An aspartate on a helix of the Schizosaccharomyces pombe AP-3 complex sigma subunit offers a negative charge amid the aromatic, aliphatic and polar side chains of a binding site. This subunit is the target, and the binder is a 122-residue nanobody. All structures and binding effects described here come from computation, not from experiment.

Target sequence: MIYAVFIFNNKGKPRLTKFYTPIDESIQQKLIGDIYAAVSTRPPTACNFLESNLIAGKNRIIYRQYATLYFVFVVDEGESELGILDLIQVFVEALDRCFNNVCELDLVFKFQEIHAILAEVVSGGLVLETNLNEIVLAAQNQMPKTKRSNAMPFSNTLSSFATRF

Starting nanobody: QVQLVETGGGLVQPGGSLRLSCTASGYTFSNYKMNWVRQAPGKGLEWLSGISFFGTRKYYVDSVKGRFTISRDNAKNTLYLQMNSLQPDDTAVYFCARVGGLGFSDPQADYWGQGTQVTVSS

The two are predicted to dock like this:
């Protein structure tokens, strides 16, 4: 069973918070902070899972970092670590397809669409679908059609690179 | 320590082809989007192409679309640029760059390679 799903930025700000287990609202903020601390302090070379007691007794925190974002699934012992790591990849790729090059601002301003995509992957703490094309198709049928250019604006991209170096 | 190393540059005649490689180390390669950028002699930096975390989304500037193909092999920690129909104005130093944010419009490249020279002349 999946107990919760989180997305954090590298400053600890939640971008998605979904509980599939009843958690008292009074302890949710502490719990969110404790999960961020557990994943964000790990070295880049550490394995992508750890054991925890933060939610509903004995559980596993399984995560992947994509750029500045942490994608975190809290699961029971019945879930495969490799299976959840693959599911995280599927979820990130679904986000990227649905938003045609997803960015952090999409997670902030289009949070309803992010939850709609997650709902095609996980329902009631159970894995609903693992096929990326089926997830994207189902999610896009529930969302307004939003188009981004497949080509990036040259001047904007070049300016961004120049200011870093 | 993050390291990006470009290889595969060289001298080629107009209409020719080259394949550039960028080998990444010191980080989890599949966790980052990647770009190819070039700098022609006496010119500023030009963004050419970008690729998503898993290689399923690919982006190009109009001037190289149809001639250049970006790809990646996450098992080998390697980024590629296949360049076909090369012309003299493709002469430049070519860099791979790691995208520091979730998308290409997020924060700038945070790490660059040393570059590889491509020279297109008869």
């Amino acid at each position: 069973m999946i107990y919760a799903v989180f997305i954090f930025n590298n400053k600890g700000k939640p971008r998605l918070t979904k509980f599939y287990t009843p958690i008292d609202e009074s302890i949710q903020q502490k719990l969110i902070g404790d999960i961020y601390a557990a994943v964000s302090t790990r070295p880049p070379t550490a394995c992508n899972f750890l054991e925890s007691n933060l939610i509903a007794g004995k559980n596993r925190i399984i995560y992947r970092q994509y750029a500045t974002l942490y994608f975190v699934f809290v699961v029971d012992e019945g879930e495969s670590e490799l299976g959840i790591l693959d599911l995280i990849q599927v979820f990130v790729e679904a986000l990227d397809r649905c938003f045609n090059n997803v960015c952090e601002l999409d997670l902030v301003f289009k949070f309803q669409e992010i939850h709609a995509i997650l709902a095609e992957v996980v329902s009631g703490g159970l894995v609903l679908e693992t096929n990326l094309n089926e997830i994207v198709l189902a999610a896009q049928n529930q969302m307004p059609k939003t188009k981004r250019s497949n080509a990036m604006p040259f001047s904007n991209t070049l300016s961004s690179f120049a200011t870093r170096f | 320590q993050v390291q990006l190393v470009e290889t595969g540059g060289g001298l080629v005649q107009p209409g020719g082809s080259l394949r550039l490689s960028c080998t990444a180390s010191g980080y989890t390669f599949s966790n980052y989007k990647m770009n190819w950028v070039r700098q022609a002699p006496g010119k500023g930096l030009e963004w050419l192409s970008g690729i998503s975390f898993f290689g399923t989304r690919k982006y190009y500037v109009d001037s190289v679309k149809g001639r250049f193909t970006i790809s990646r092999d996450n098992a080998k920690n390697t980024l590629y640029l296949q360049m076909n129909s090369l012309q003299p104005d493709d002469t430049a130093v070519y860099f791979c760059a790691r995208v520091g944010g979730l998308g290409f419009s997020d924060p700038q490249a945070d790490y660059w390679g040393q570059g590889t020279q491509v020279t297109v002349s008869s």

Numbering runs sequentially along each chain, without an antibody scheme. The aspartate, target D96, forms a salt bridge with K33 in the binder's CDR1 loop. CDR2 lies against target Y66 and the helix carrying D96, CDR3 meets the target loop around V102, and the framework covers target F161. Each design makes substitutions in the template, the best binder so far.

With Y32L, F53Y and L102F installed, the binder is predicted to be inferior. In the template, these positions touch target A67, Y66 and L69, respectively. The new design cannot be placed reliably on the target, so its contacts cannot explain the loss.

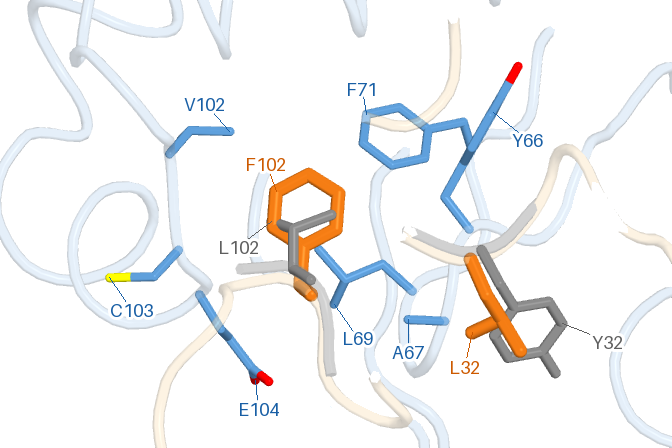
L102F and Y32L, with old side chains gray and new ones orange, near target A67, L69 and V102 in blue. Only one of the repeated predictions is pictured each time, with dashes for its possible hydrogen bonds; only those that persist from model to model count as bonds in the text.

In terms of predicted binding, S52G leaves the binder on par with the template. The serine only grazes target D96 and glycine makes no lasting contact, suggesting that this side chain contributes little. The template keeps S52.

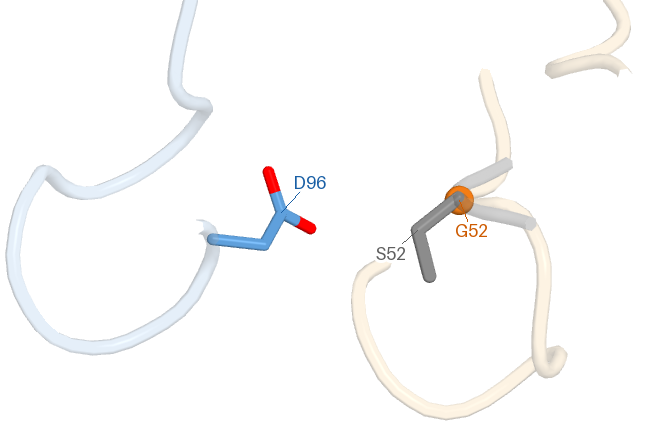
S52G beside target D96.

Were the binder to take on K33Y, S52V and F104H, the expected result would be a loss of binding. No dependable bound structure emerges. Tyrosine cannot reproduce the lysine's salt bridge to target D96, a plausible cause, though the other substitutions may share the blame.

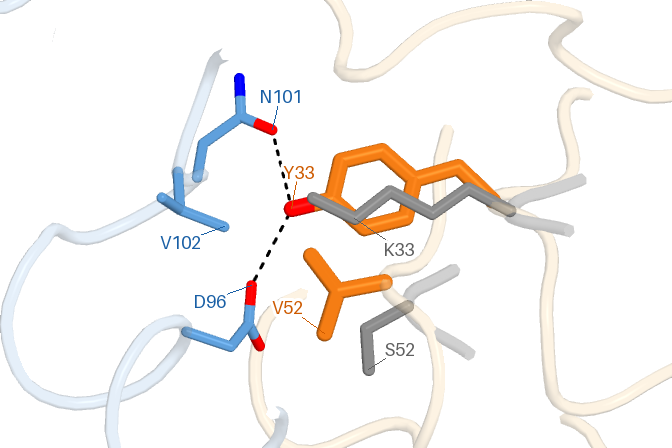
K33Y and S52V near target D96, N101 and V102.

P107D moves computed binding essentially nowhere. Where proline had no steady partner, the aspartate residue makes a backbone hydrogen bond to target T157. Binder Y59, however, loses its hold on target N101, perhaps offsetting the gain. The template stands.

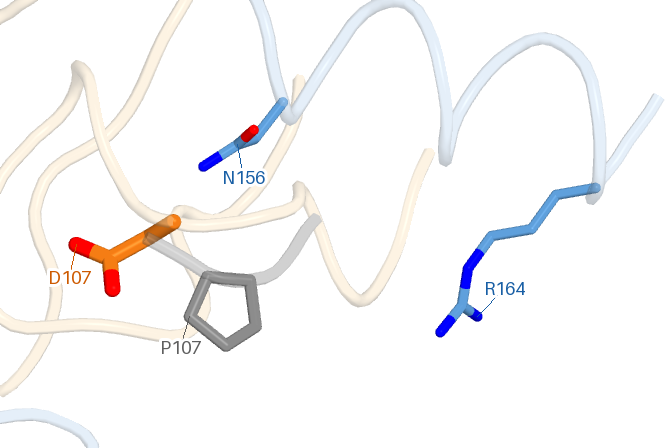
P107D with target N156 and R164.

The form carrying F54Y, P107D and Q108L is predicted to grip the target far more tightly, and it becomes the template. Binder Y54 keeps the ring contacts with target Y66, Q89 and E93 while adding hydrogen bonds to target R64 and Y66. Binder D107 now forms a salt bridge with target R164. At position 108, glutamine lay against target S160 and R164, whereas leucine meets the more hydrophobic T157, L158 and F161. P107D alone was neutral, so the gain probably needs at least one of its companions.

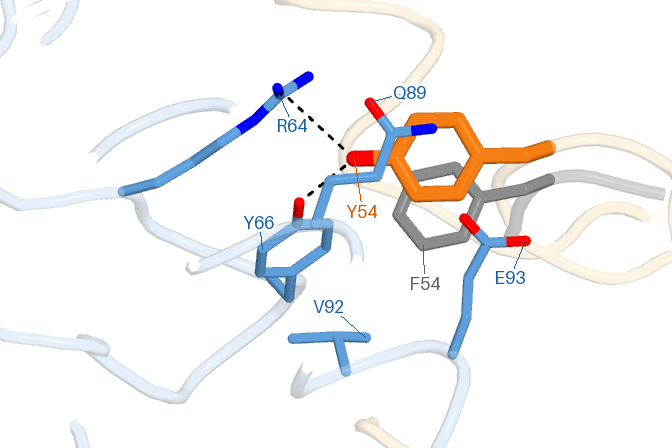
F54Y among target R64, Y66, Q89 and E93.

With D106I installed, the modelled binder is about equivalent, and the template is unchanged. Aspartate touched target C103 and hydrogen-bonded to the backbone of target E104; isoleucine meets target F165 as the binder shifts. The salt bridge from binder K33 is also lost, so new packing may be compensating.

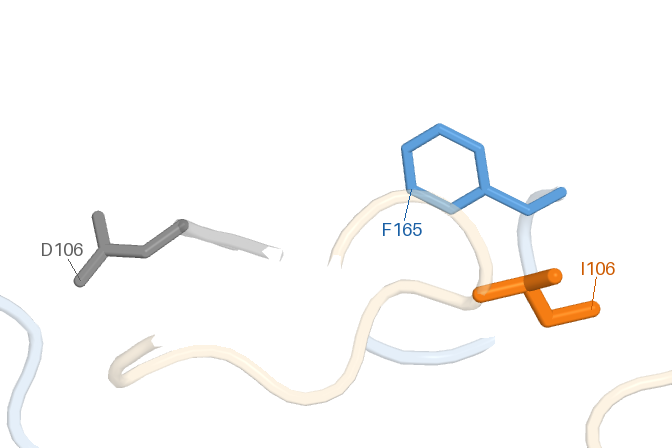
D106I near target F165, with the old binder superimposed on the new pose.

For predicted binding, K33A, G103W and F104M make the design far inferior to the template, and its placement is uncertain. Alanine removes the charge facing target D96, tryptophan adds bulk where glycine paired with the backbone of target V102, and methionine replaces a ring resting on target N101 and F154. Any of these could matter.

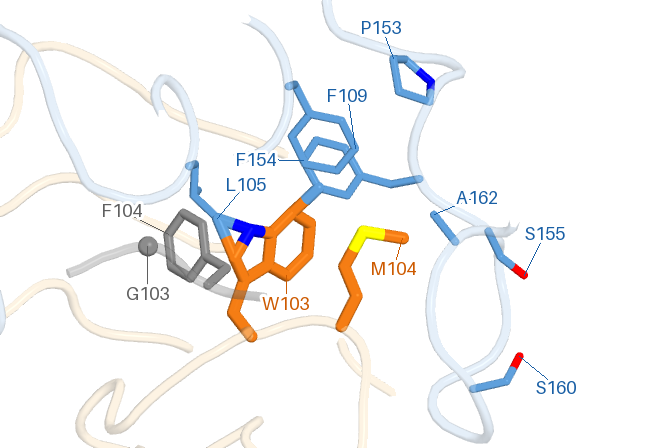
F104M and G103W near target L105, P153 and F154, with the old binder superimposed on the new pose.

Were the binder to adopt A109S, the computed result would be a slight improvement. The backbone hydrogen bond to target R164 persists, while alanine's contact with target F161 disappears. These contacts do not explain the small gain, but S109 joins the template.

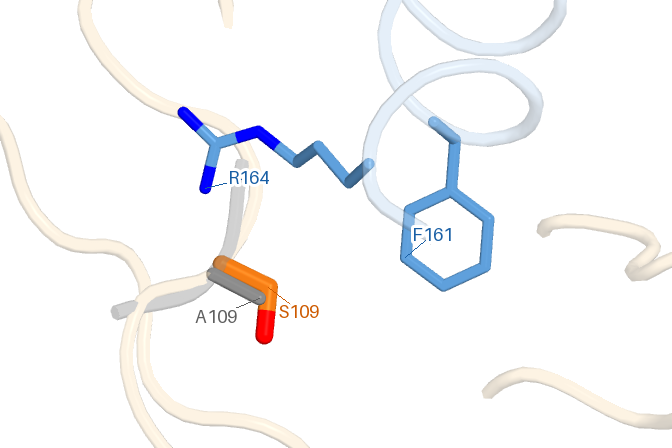
A109S beside target F161 and R164.

Together, G100A, D107S and S109A push predicted binding downward. Binder position 100 only brushes target A67 and T68 with either residue, and the restored A109 touches target F165. Serine at 107 gives up the salt bridge to target R164, which may add to the cost of undoing A109S.

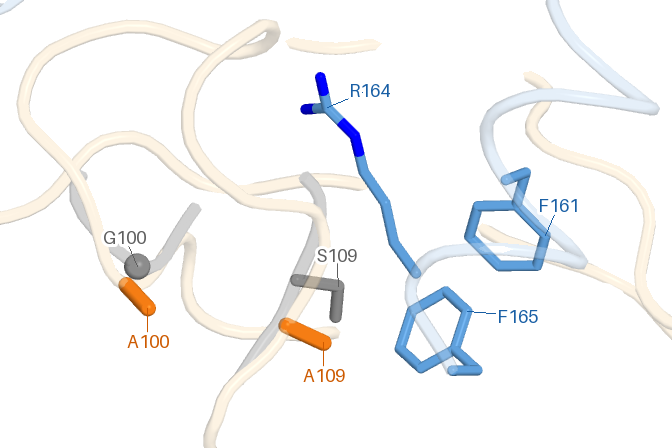
S109A and G100A with target F161, R164 and F165.

The N31W form is expected to hold the target far less tightly. Asparagine hydrogen-bonds to target R64 and the backbone of target Q65. Tryptophan loses these bonds, although it still touches Q65 and keeps the backbone pairing with target A67. Binder S30 and Y54 also lose their bonds to target R64, suggesting that the large ring disrupts a polar network built around a small amide.

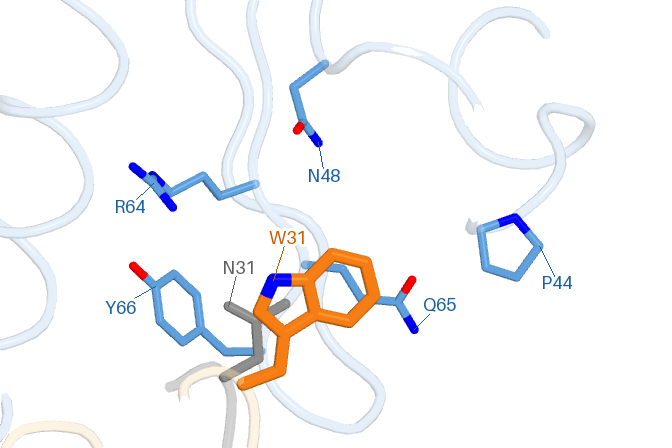
N31W near target R64, Q65 and Y66.

With R57L installed, the binder is predicted to be superior, and the substitution is carried forward. Arginine touched and hydrogen-bonded to target N100; leucine gives up the bond but lies against target D96, R97 and N100. Charged residues have carbon stems that can support packing, and leucine probably exploits them. Removing a positive charge near target R97 may also help.

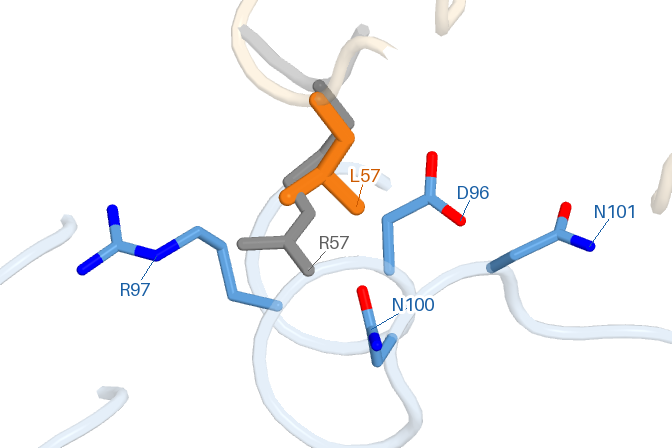
R57L among target D96, R97, N100 and N101.

In modelled binding, N31F, Y59I and G103T leave the design far below the template. Phenylalanine loses the side-chain hydrogen bonds at position 31, as tryptophan did. Isoleucine trades the tyrosine's bonds to target N100 and N101 for contact with target F154 and R164, while threonine still bonds to the backbone of target V102. The binder also shifts, and no single cause can be isolated.

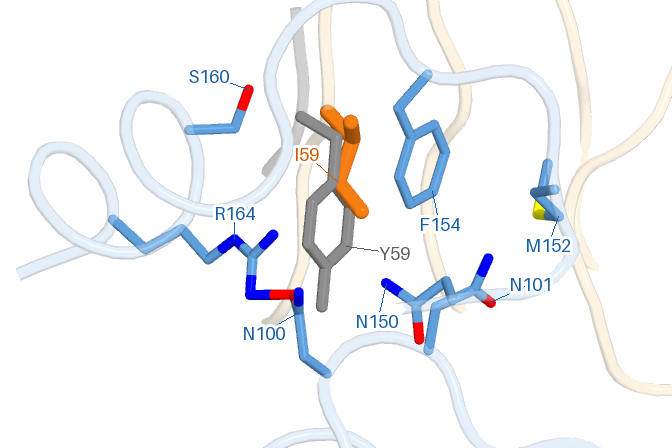
Y59I with target N100, N101, F154 and R164.

Were the binder to take on Y54T, weaker binding would be expected. Threonine still touches target Q89 and E93, and even hydrogen-bonds to E93, but loses both packing and hydrogen bonding with target Y66. The reach of the aromatic side chain seems worth more than the new bond.

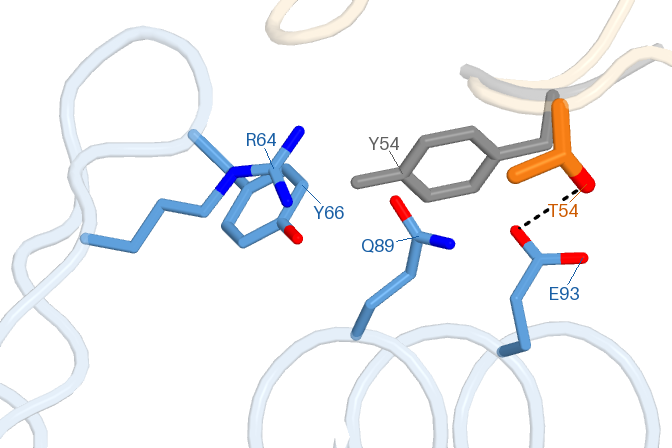
Y54T near target Y66, Q89 and E93.

K33R, F53Y and L108F drive computed binding sharply downward. Each enlarges a side chain already in contact, respectively with target D96, Y66 and L158. Crowding is a reasonable guess, but there is no trustworthy bound structure to confirm it.

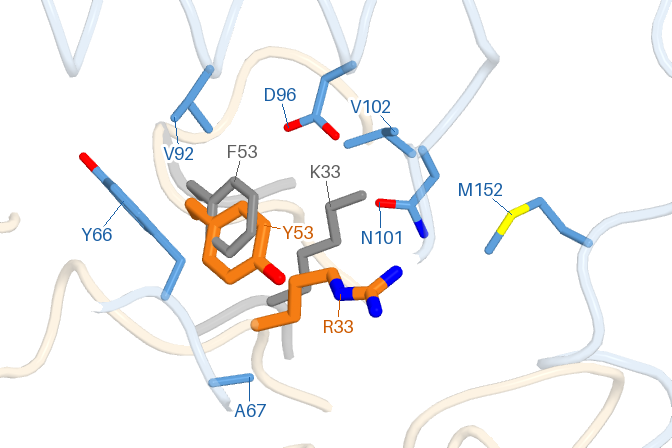
K33R and F53Y near target Y66, V92, D96 and N101.

The form with N31G, K33S and D106H is predicted to grip much more weakly. Its position on the target is unresolved. Glycine removes the amide that bonds to target R64 and serine the charge that pairs with target D96, both plausible costs. The effect of histidine, replacing the aspartate beside target E104, cannot be separated from theirs.

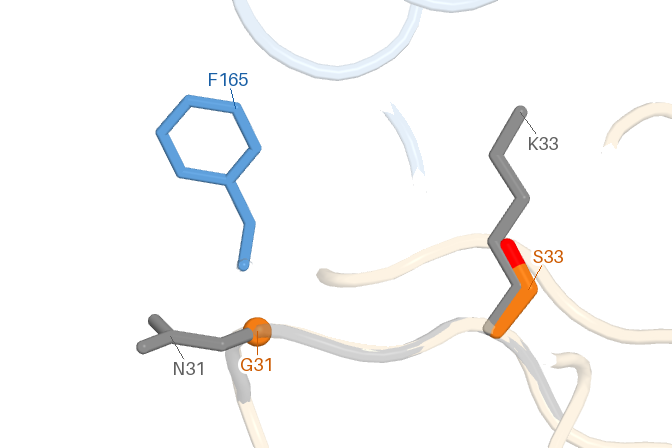
N31G and K33S with target F165, the old binder superimposed on the new pose.

With K33R alone installed, the modelled binder is far inferior. Arginine retains the salt bridge to target D96 and the hydrogen bond to target N101, but its charge lies close to target R164. The binder shifts, and its L102 loses contact with target F71 and V102. Keeping the charge is apparently insufficient; lysine's slimmer tip may fit where arginine's broad one does not.

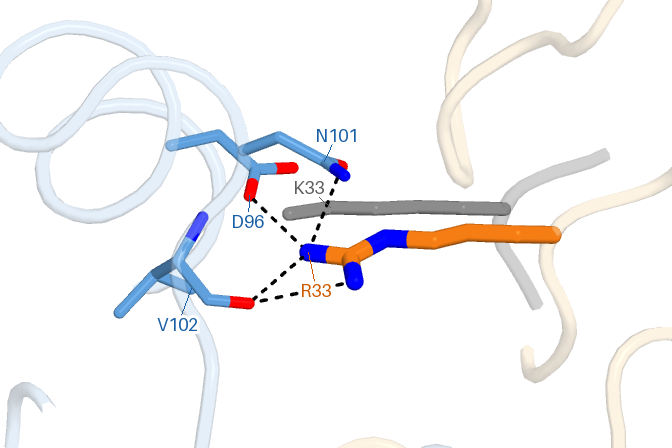
K33R beside target D96, N101 and V102.

In expected binding, Y54F, L57R and D106F put the design far behind the template. They remove the hydroxyl that bonds to target Y66, reverse the favorable R57L, and replace the aspartate beside target C103 and E104 with a bulky ring. No reliable complex is available to show which matters most.

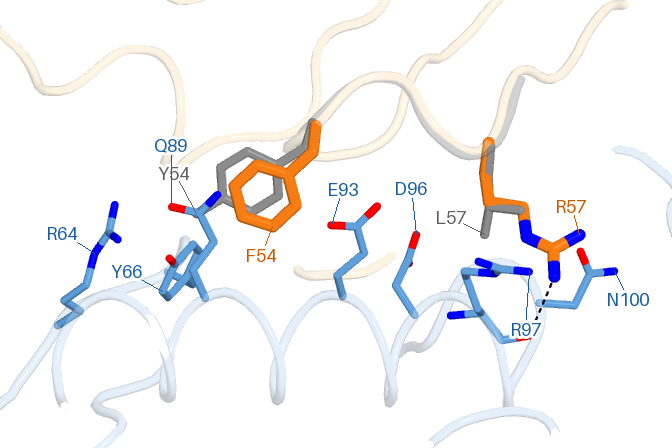
Y54F and L57R near target Y66, E93, R97 and N100.

K33E, N35A and L102R send predicted binding steeply downward, with no well-defined placement. Binder N35 has no steady contact in the template, making the other substitutions likelier causes. Glutamate would face the like charge of target D96, and arginine would bring a charge into the hydrophobic patch of target L69, F71, V102, C103 and L107.

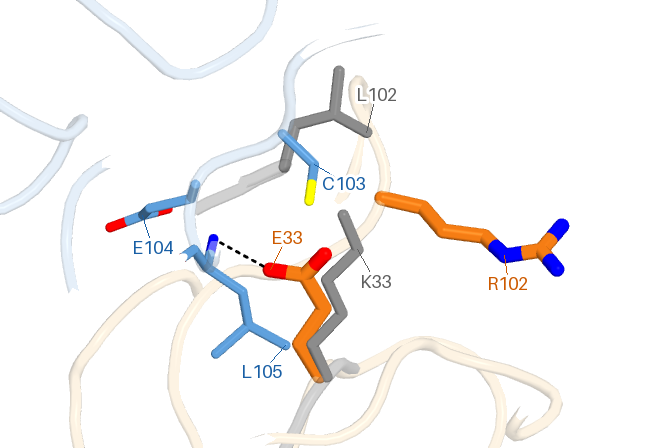
L102R and K33E with target C103, E104 and L105, the old binder superimposed on the new pose.

The best design overall carries F54Y, R57L, P107D, Q108L and A109S. It is predicted to bind far better than the starting nanobody, with moderate confidence in the modelled interface.

Final sequence: QVQLVETGGGLVQPGGSLRLSCTASGYTFSNYKMNWVRQAPGKGLEWLSGISFYGTLKYYVDSVKGRFTISRDNAKNTLYLQMNSLQPDDTAVYFCARVGGLGFSDDLSDYWGQGTQVTVSS

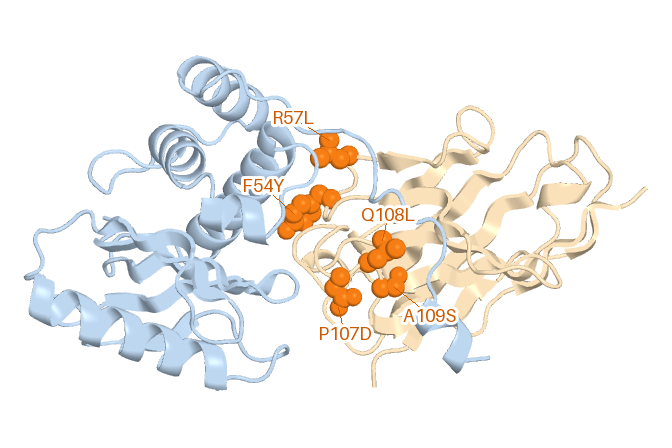
The final complex, with the target pale blue, the binder pale orange and the substituted side chains as orange spheres.

The predictions favor a binder with closely fitted polar residues in CDR1: asparagine at 31 for target R64 and Q65, and lysine at 33 for target D96 and N101. In CDR2 they favor tyrosine at 54, offering both a ring and a hydroxyl to target Y66, and leucine at 57 against target D96, R97 and N100.

In CDR3, the favored design keeps L102 in the target's hydrophobic patch and G103 against the backbone of target V102. These positions, like binder F53 and Y59, were changed only in combination, so their individual needs are less certain. The same caution applies to binder L108, which rests on target L158. Binder D107 and S109 are retained, although their contacts with target R164 do not persist in the final model, and positions 52 and 106 each tolerate a substitution without benefit.

The changes to avoid are a bulky ring at 31, a short side chain such as threonine at 54, probably a charge at 102, and replacement of the lysine at 33, even by arginine.